Reshaping a nanobody against a probable aspartate racemase

The starting design was a 115-residue nanobody, modelled against a patch of helices and adjoining loops on a probable aspartate racemase from Alphaproteobacteria. All structures here were predicted, and every effect on binding was computed from them rather than measured.

Target sequence: MPGLRRIGILGGMGVEATLELMKRVHAATPAEDDQDHVPMFVDMNPQVPSRIRHVIEKTGPDPGPVLAQMAARLELAGAQVLAMPCNTAHLYATQIEDAVGISLLNMPKLACAQAAQGMKRGGIVGILASPATNSSGLFGNFLARHEVQSAFPENEDGILASIRRIKKSGPTQTDITLLEREAASLVRRGAERVIIGCSEFSLVSERIRCPVPILDTLDVLVSEIVSFSGVRTKSPA

Starting nanobody: QLQLVESGGGLVQAGGSMRLSCAASRNFDILFMGWHRQAPGKQRELVAKIFKDLALYADSVKGRFTISRDNTKNTVYLQMNSLKVEDTAVYYCAAKEEGKSPLYWGQGTQVTVSS

Modelled complex:
């Protein structure tokens, strides 16, 4: 009988977001006993160099080699696919993929494909994410493959401050209020859908009110992990 | 088209040593090469790989197996020392080509460790 397939998690970027991924995978798994849950290897490594400093400030150590080594160790431990609950870290996806023979479930790529479903050419998706993902083109490039445009918050300082607060002290109503305001602004600028593209914001994504459909990249990753592992979907009442 | 040719397998007594070789047919952009094994009734597992200047090992073989590379021949070697009966498996050479997701695989070579 084939067992469940094993997931390797490149974690620590941040720690709370990694814990949230694990919690949501657990919650999404219909299980009668412990052995029905998704087997995971987790590299909880908060020592990965700052992605924002490396991408935006062009300083500090390169995160890529550290991520590649984490990936290679997870593979050797027996991981059959990799998952990484940090959108910005996917700027290093090529370095990660080059280091291993297993696949990386590319969270922002998968989320952009899902958000673009049924959209007209030239439609706009609003992105609540780190300014590093805007300046680097992470989401914009994936959306462009579907002939869809991206729009980012003009309040970059507010977004960065919220990310820092959440990493430091966890999310509060202040963060929810900010994200709702920025989502509304994106909609006024023509966004037909909004992606939650920061794993720190995923911690509150279910509480964000938005006048258009909202898609959390973390939920997309959860779905891919559960599907890959071979957990049978149940329809519990 | 990349081809991988393993050699060096066979029968060996427990505690003995054996060296496997894997020659690649080309010297173009190979990102890494490595060795997997598959014991009867088990899943194929990665045991060692060489990526850039890093040699990496599964815990089950650390200290006993050594992977090395001859860059001039696109050949990797697996030196297997202190062999145990549980090392009995078909050993497969694998390579990762730049720009391609699936690994390229050799045909495999049987290693049998007798007690």
């Amino acid at each position: 009988m084939p067992g469940l397939r094993r997931i390797g998690i490149l974690g620590g970027m941040g720690v709370e977001a990694t814990l949230e991924l694990m919690k949501r995978v657990h919650a999404a798994t219909p299980a009668e006993d412990d052995q029905d849950h998704v087997p995971m290897f987790v590299d909880m490594n908060p020592q990965v160099p700052s992605r924002i400093r490396h991408v935006i400030e062009k300083t500090g150590p390169d995160p890529g080699p550290v991520l590649a080594q984490m990936a290679a160790r997870l593979e050797l431990a027996g991981a059959q696919v990799l998952a990484m609950p940090c959108n910005t870290a996917h700027l290093y996806a090529t370095q990660i993929e080059d280091a291993v023979g297993i696949s990386l479930l590319n969270m922002p790529k998968l989320a952009c494909a899902q958000a673009a479903q049924g959209m007209k050419r030239g439609g706009i998706v609003g992105i609540l994410a780190s300014p590093a993902t805007n300046s680097s083109g992470l989401f914009g490039n994936f959306l462009a493959r579907h002939e869809v445009q991206s729009a980012f918050p003009e309040n970059e300082d507010g977004i960065l401050a919220s990310i820092r607060r959440i990493k430091k002290s966890g999310p509060t109503q202040t963060d929810i209020t900010l994200l709702e305001r920025e989502a509304a602004s994106l909609v006024r600028r023509g966004a037909e859908r909004v992606i939650i593209g920061c794993s720190e914001f995923s911690l509150v994504s279910e509480r964000i009110r938005c006048p258009v459909p909202i898609l959390d990249t973390l939920d997309v990753l959860v779905s891919e992990i559960v599907s890959f592992s071979g957990v049978r979907t149940k329809s519990p009442a | 088209q990349l081809q991988l040719v393993e050699s060096g397998g066979g029968l060996v007594q427990a505690g003995g040593s054996m060296r496997l070789s894997c020659a690649a047919s080309r010297n173009f952009d190979i990102l890494f090469m490595g060795w997997h094994r598959q014991a009867p009734g088990k899943q194929r597992e990665l045991v060692a790989k060489i990526f850039k200047d890093l040699a990496l090992y599964a815990d089950s073989v650390k200290g006993r197996f050594t992977i090395s590379r001859d860059n001039t021949k696109n050949t990797v070697y697996l030196q297997m020392n202190s062999l145990k009966v549980e090392d009995t498996a078909v050993y497969y050479c694998a390579a990762k080509e730049e720009g391609k997701s699936p690994l390229y695989w050799g045909q495999g070579t049987q290693v049998t460790v007798s007690s």

Numbering runs sequentially along each chain, with no antibody scheme. In the nanobody's CDR1, L31 and F32 lay against the target stretch from D98 to V100. In CDR2, K49 formed a salt bridge with target E75, while F51, L54 and L56 rested on the helices, as did framework L46. In CDR3, K96 hydrogen-bonded to the backbone of target E97 and V100, and L103 met target G101.

Each trial made replacements in the best nanobody so far, called the template.

Trial 1 was L31W+L54I+S101F. L31 had touched target D98 and L54 target Q69, while S101 had no stable partner. Predicted affinity fell sharply. The variant could not be placed reliably on the target, so no contacts explain the loss.

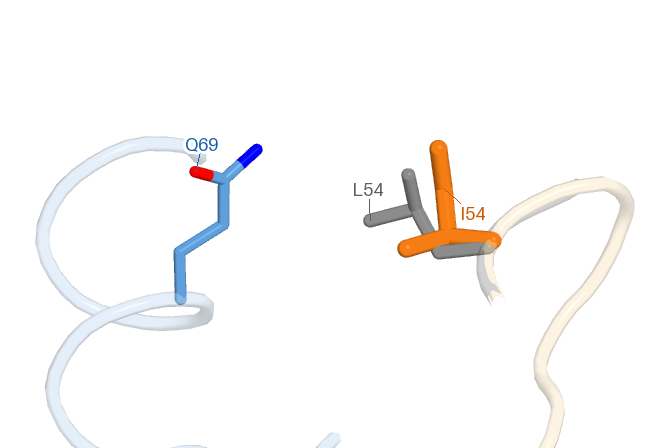
L54I beside target Q69, with the variant overlaid on the earlier pose, the old side chain in gray, the new in orange and the target in blue. The close-ups each come from a single predicted structure, whose polar contacts are dashed; a bond that most other predictions lack is treated as absent in the text.

Trial 2 made E98R, at a CDR3 position with no lasting contact. Our calculations indicated that it was about neutral toward complex formation, and it was not kept. The arginine only grazed target D98, perhaps too loosely for their opposite charges to matter, and nanobody Q43 gained a hydrogen bond to target Q80.

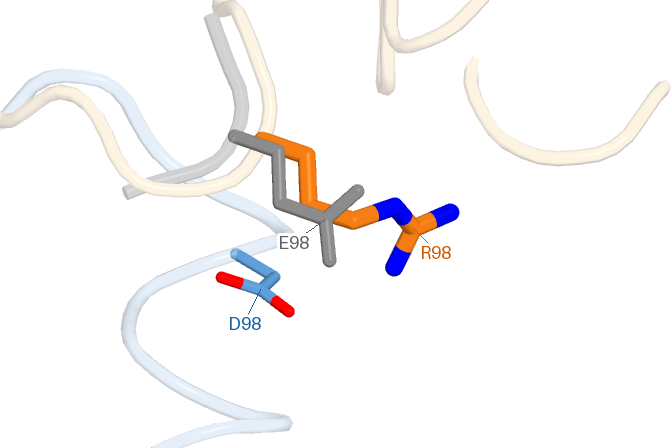
E98R with target D98.

Trial 3, F28I+K100L+P102D, changed three loop residues that had no steady hold on the target. Modelled binding strength was far lower than for the template, and no dependable pose emerged. Such residues may help shape the binding loops, though the contacts offer no explanation.

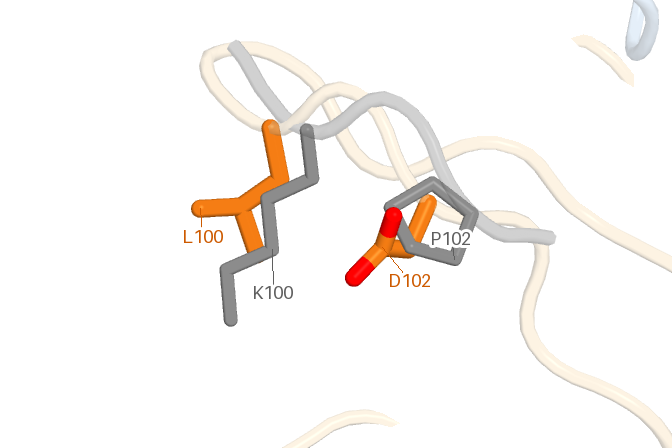
K100L and P102D overlaid on the earlier pose, with no target residue close enough to draw.

Trial 4, F32W, enlarged the ring lying against target D98, A99 and V100. Our model estimated that this diminished binding, and the template stayed. The pose became uncertain; possibly the larger ring did not fit among the neighbors it had here.

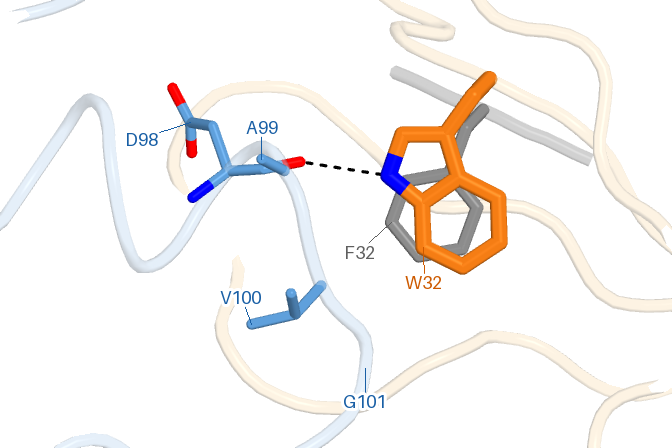
F32W with target D98, A99, V100 and G101.

Trial 5 combined F32L+K49H+L56V. F32 had covered target D98 to V100, K49 had bonded to target E75 and the A99 backbone, and L56 had touched target A72 and L76. The nanobody ended up binding far worse in the prediction, with no reliable placement. Shrinking three contact residues at once probably removed too much of the interface.

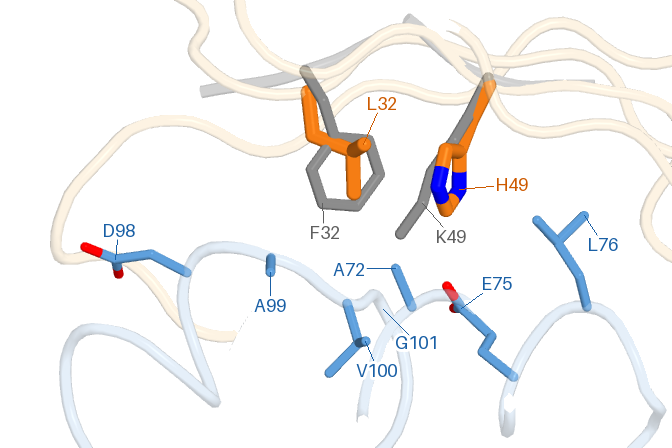
F32L and K49H overlaid on the earlier pose, with target A72, E75, L76 and D98 to G101.

Trial 6 was L31V+F51L+E98R. L31 had leaned on target D98 and F51 on target D98 and A99, while nanobody E98 had no regular partner. Predicted affinity improved, and this became the template.

V31 still met target D98, L51 kept only target A99, and R98 brushed target D98. Nanobody G99 gained a backbone hydrogen bond to that same aspartate. The smaller side chains at 31 and 51 may have let the loops settle closer. E98R alone had been neutral, but no single replacement can be credited.

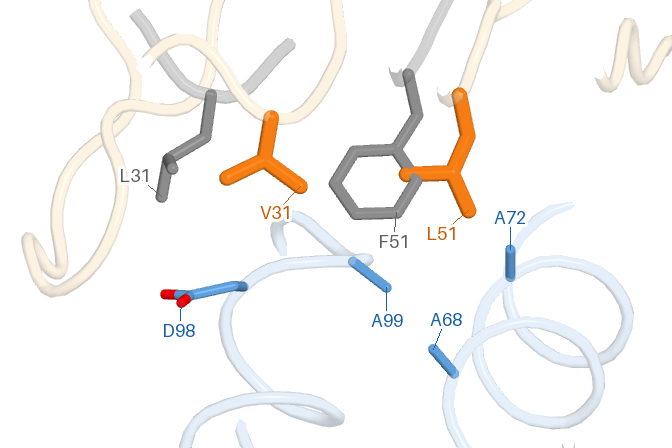
F51L and L31V with target A68, A72, D98 and A99.

Trial 7 made F32L+E97A+G99I. F32 had lain on target D98 to V100, nanobody E97 had skimmed target D98, and G99 had supplied the new backbone bond. Our calculations indicated that the set strongly disfavored complex formation, leaving no trustworthy pose. Leucine offers less surface than phenylalanine, and isoleucine cannot adopt many of glycine's backbone shapes, so either could have contributed.

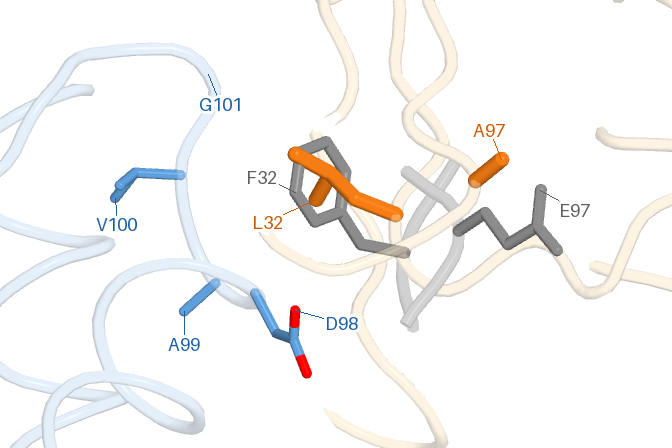
F32L and E97A with target D98 to G101.

Trial 8 made F32W again, now alongside V31, L51 and R98. The phenylalanine still touched target D98, A99 and V100. Computed binding strength was higher than for the template, and W32 was carried forward.

The tryptophan rested on target A99 and V100 and hydrogen-bonded to the backbone of target D98 and A99. Nanobody K96 traded its backbone bonds for a salt bridge with target D98. Tryptophan brings a broad ring and an NH donor, which suit exposed backbone at the end of a helix. Since the same replacement lost in trial 4, its value depended on the trial 6 changes, plausibly because smaller neighbors made room.

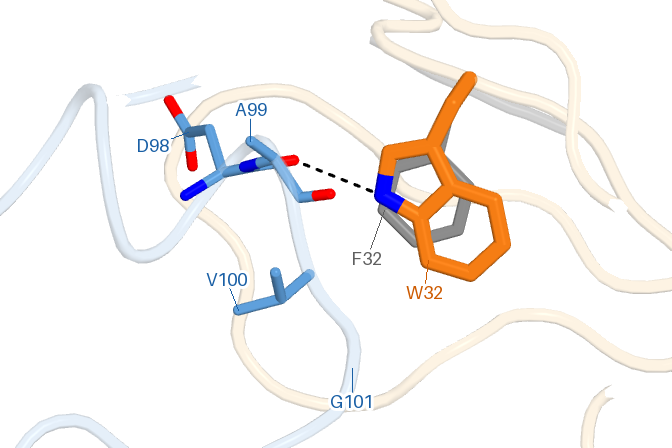
F32W with target D98, A99, V100 and G101.

Trial 9, L51N+L54F+Y57R, altered CDR2. L51 had lightly touched target A68, A72 and A99, L54 had sat on target Q69, and Y57 had grazed target L76. Our model estimated that binding was greatly diminished. N51 held no steady contact, F54 shifted to target A72, and R57 still only grazed target L76, which nanobody K49 no longer leaned on. A polar residue facing alanines, or a bulky ring at 54, may have unseated the loop.

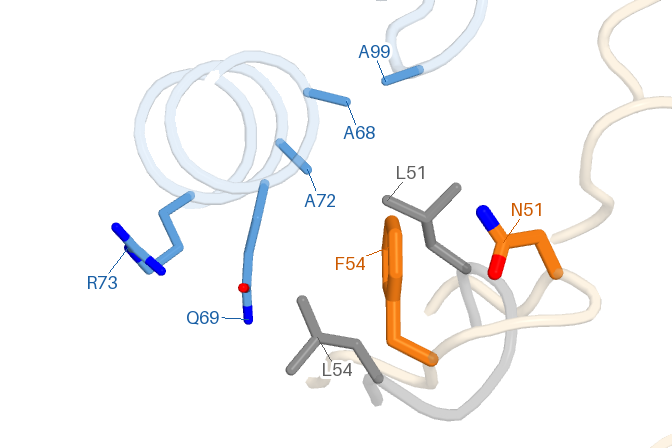
L54F and L51N with target A68, Q69, A72, R73 and A99.

Trial 10 was K49H+L51Y+Y57I. K49 had engaged target E75, L76 and the A99 backbone, while L51 and Y57 had the light contacts just described. The nanobody was predicted to end up binding far worse.

H49 touched target A72 and made a hydrogen bond to target E75 in place of the salt bridge. Y51 lay on target D98 and A99, and I57 skimmed target L76. Nanobody W32 lost its bond to target D98, and K96 left that aspartate for its earlier backbone partners. Histidine probably lacked lysine's reach and charge, and tyrosine may have crowded W32.

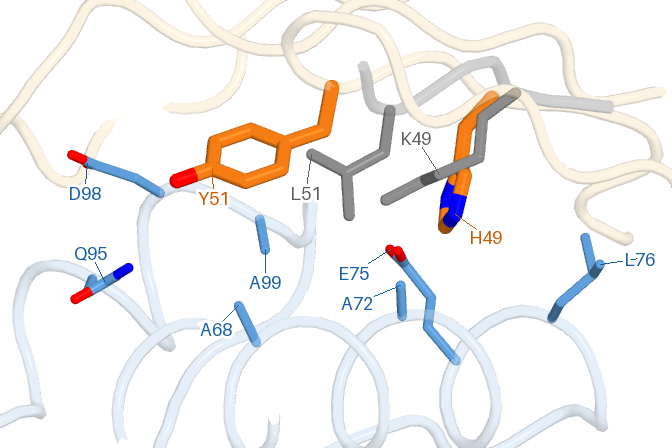
K49H and L51Y with target residues including A72, E75, L76, D98 and A99.

Trial 11, K52E+P102D, put acidic side chains at two positions without stable target contacts. Predicted affinity improved, and both joined the template. Neither new residue made a steady contact, but nanobody L54 gained one with target R73, and K96 exchanged its salt bridge for backbone bonds to target E97 and V100. The benefit was presumably indirect, through loop shape or overall charge, and cannot be assigned to either replacement.

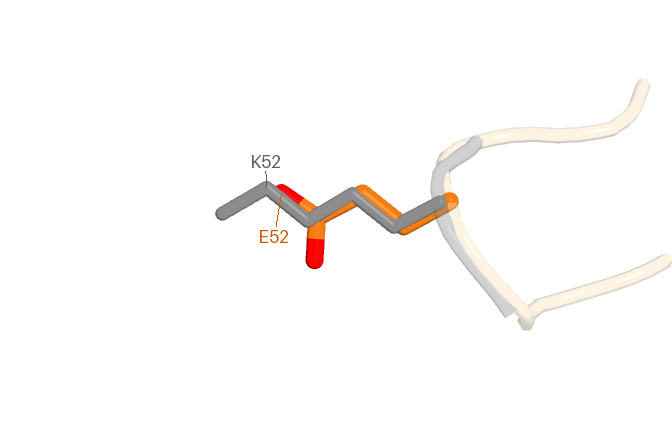
K52E, with no target residue close enough to draw.

Trial 12 made D29G+E52N+L103V. Of these, only L103 had a steady partner, target G101. Our calculations indicated that the combination disfavored complex formation. The shorter V103 scarcely reached target G101, and G29 and N52 stayed unengaged. Nanobody K49 lost touch with target L76, and L54 and L56 with target R73, suggesting a wider loosening.

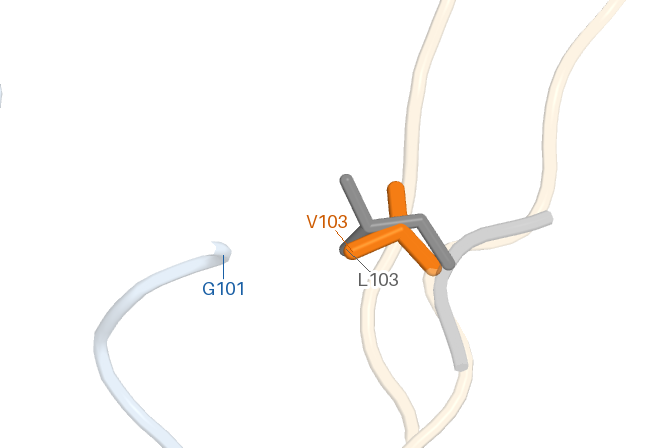
L103V with target G101.

Trial 13 paired L54Y+K100E. L54 had rested on target Q69 and R73, and K100 had brushed target D98. Expected binding strength was far below the template's. Y54 kept only target Q69, E100 had no lasting contact, and nanobody K49 and L56 both came away from target L76. The ring may have lifted CDR2, or the glutamate may have been repelled by target D98.

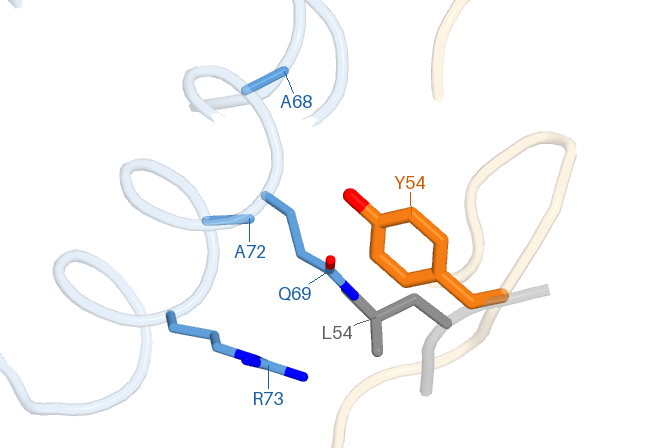
L54Y with target A68, Q69, A72 and R73.

Trial 14, W32I, replaced the residue that bonded to the target backbone at D98 and A99 and covered target A99 and V100. Our model estimated that binding dropped steeply. I32 touched only target A99, and new contacts from nanobody L51 to target A68 and Q69 did not compensate. This lone replacement suggests that tryptophan's breadth, hydrogen bonding or both mattered.

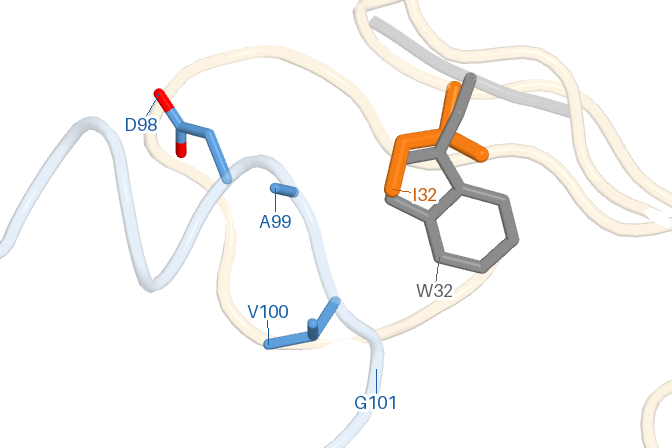
W32I with target D98 to G101.

Trial 15, W32R+R98E, changed the same tryptophan together with the arginine that skimmed target D98. In the prediction, the nanobody ended up binding far worse and had no dependable pose. Arginine can donate hydrogen bonds but probably could not stand in for a rigid ring, although its effect was not isolated.

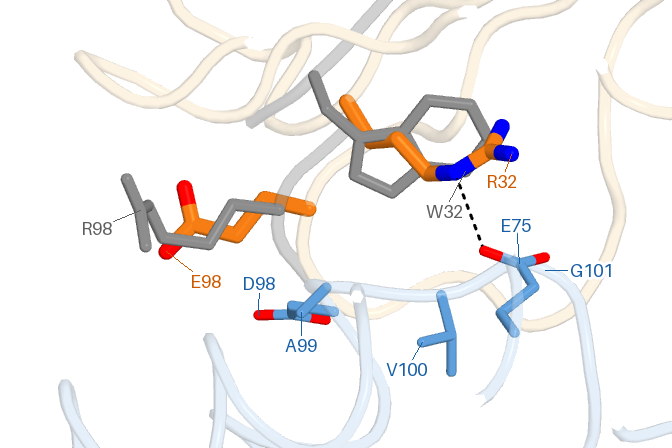
W32R and R98E with target E75 and D98 to G101.

Trial 16, L54W, enlarged the leucine lying on target Q69 and R73. Predicted affinity weakened greatly. W54 met target Q69 and A72 but not R73, while nanobody L46 lost target E75 and K49 lost target L76. The bulky ring likely pushed its neighbors off the helix, in line with the other aromatic variants at 54.

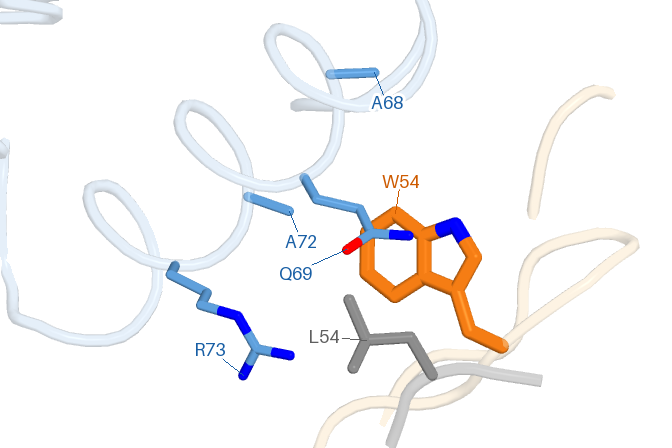
L54W with target A68, Q69, A72 and R73.

The best design overall was the template from trial 11, carrying L31V+F32W+F51L+K52E+E98R+P102D. It was predicted to bind far better than the start, with a confidently modelled interface.

Final nanobody: QLQLVESGGGLVQAGGSMRLSCAASRNFDIVWMGWHRQAPGKQRELVAKILEDLALYADSVKGRFTISRDNTKNTVYLQMNSLKVEDTAVYYCAAKERGKSDLYWGQGTQVTVSS

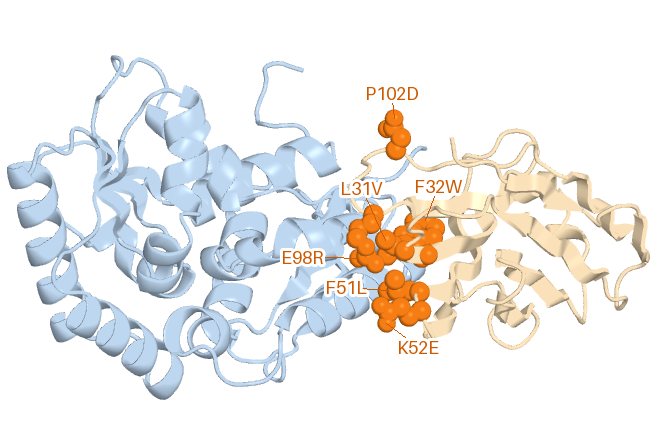
The whole final complex, with the target in pale blue, the nanobody in pale orange and the side chains that differ from the start as orange spheres.

The predictions favored a binder that gripped two neighboring areas. At the helix end and loop spanning target E97 to G101, they favored hydrogen bonds from nanobody W32, K96 and the G99 backbone, with leucine at 103 to reach target G101. Tryptophan at 32 helped only in a background with compact hydrophobic residues at 31 and 51 and arginine at 98. Along the helix from target Q69 to L76, they favored lysine at nanobody 49 to pair with target E75, and leucines at 46, 54 and 56. The acidic pair at nanobody 52 and 102 helped without steady contact.

The clearest things to avoid in the binder were isoleucine at 32 and tryptophan at 54. Other rings at 54, leucine or arginine at 32, histidine at 49, asparagine or tyrosine at 51 and loss of glycine at 99 were also disfavored, though these were seen only in combination with other replacements.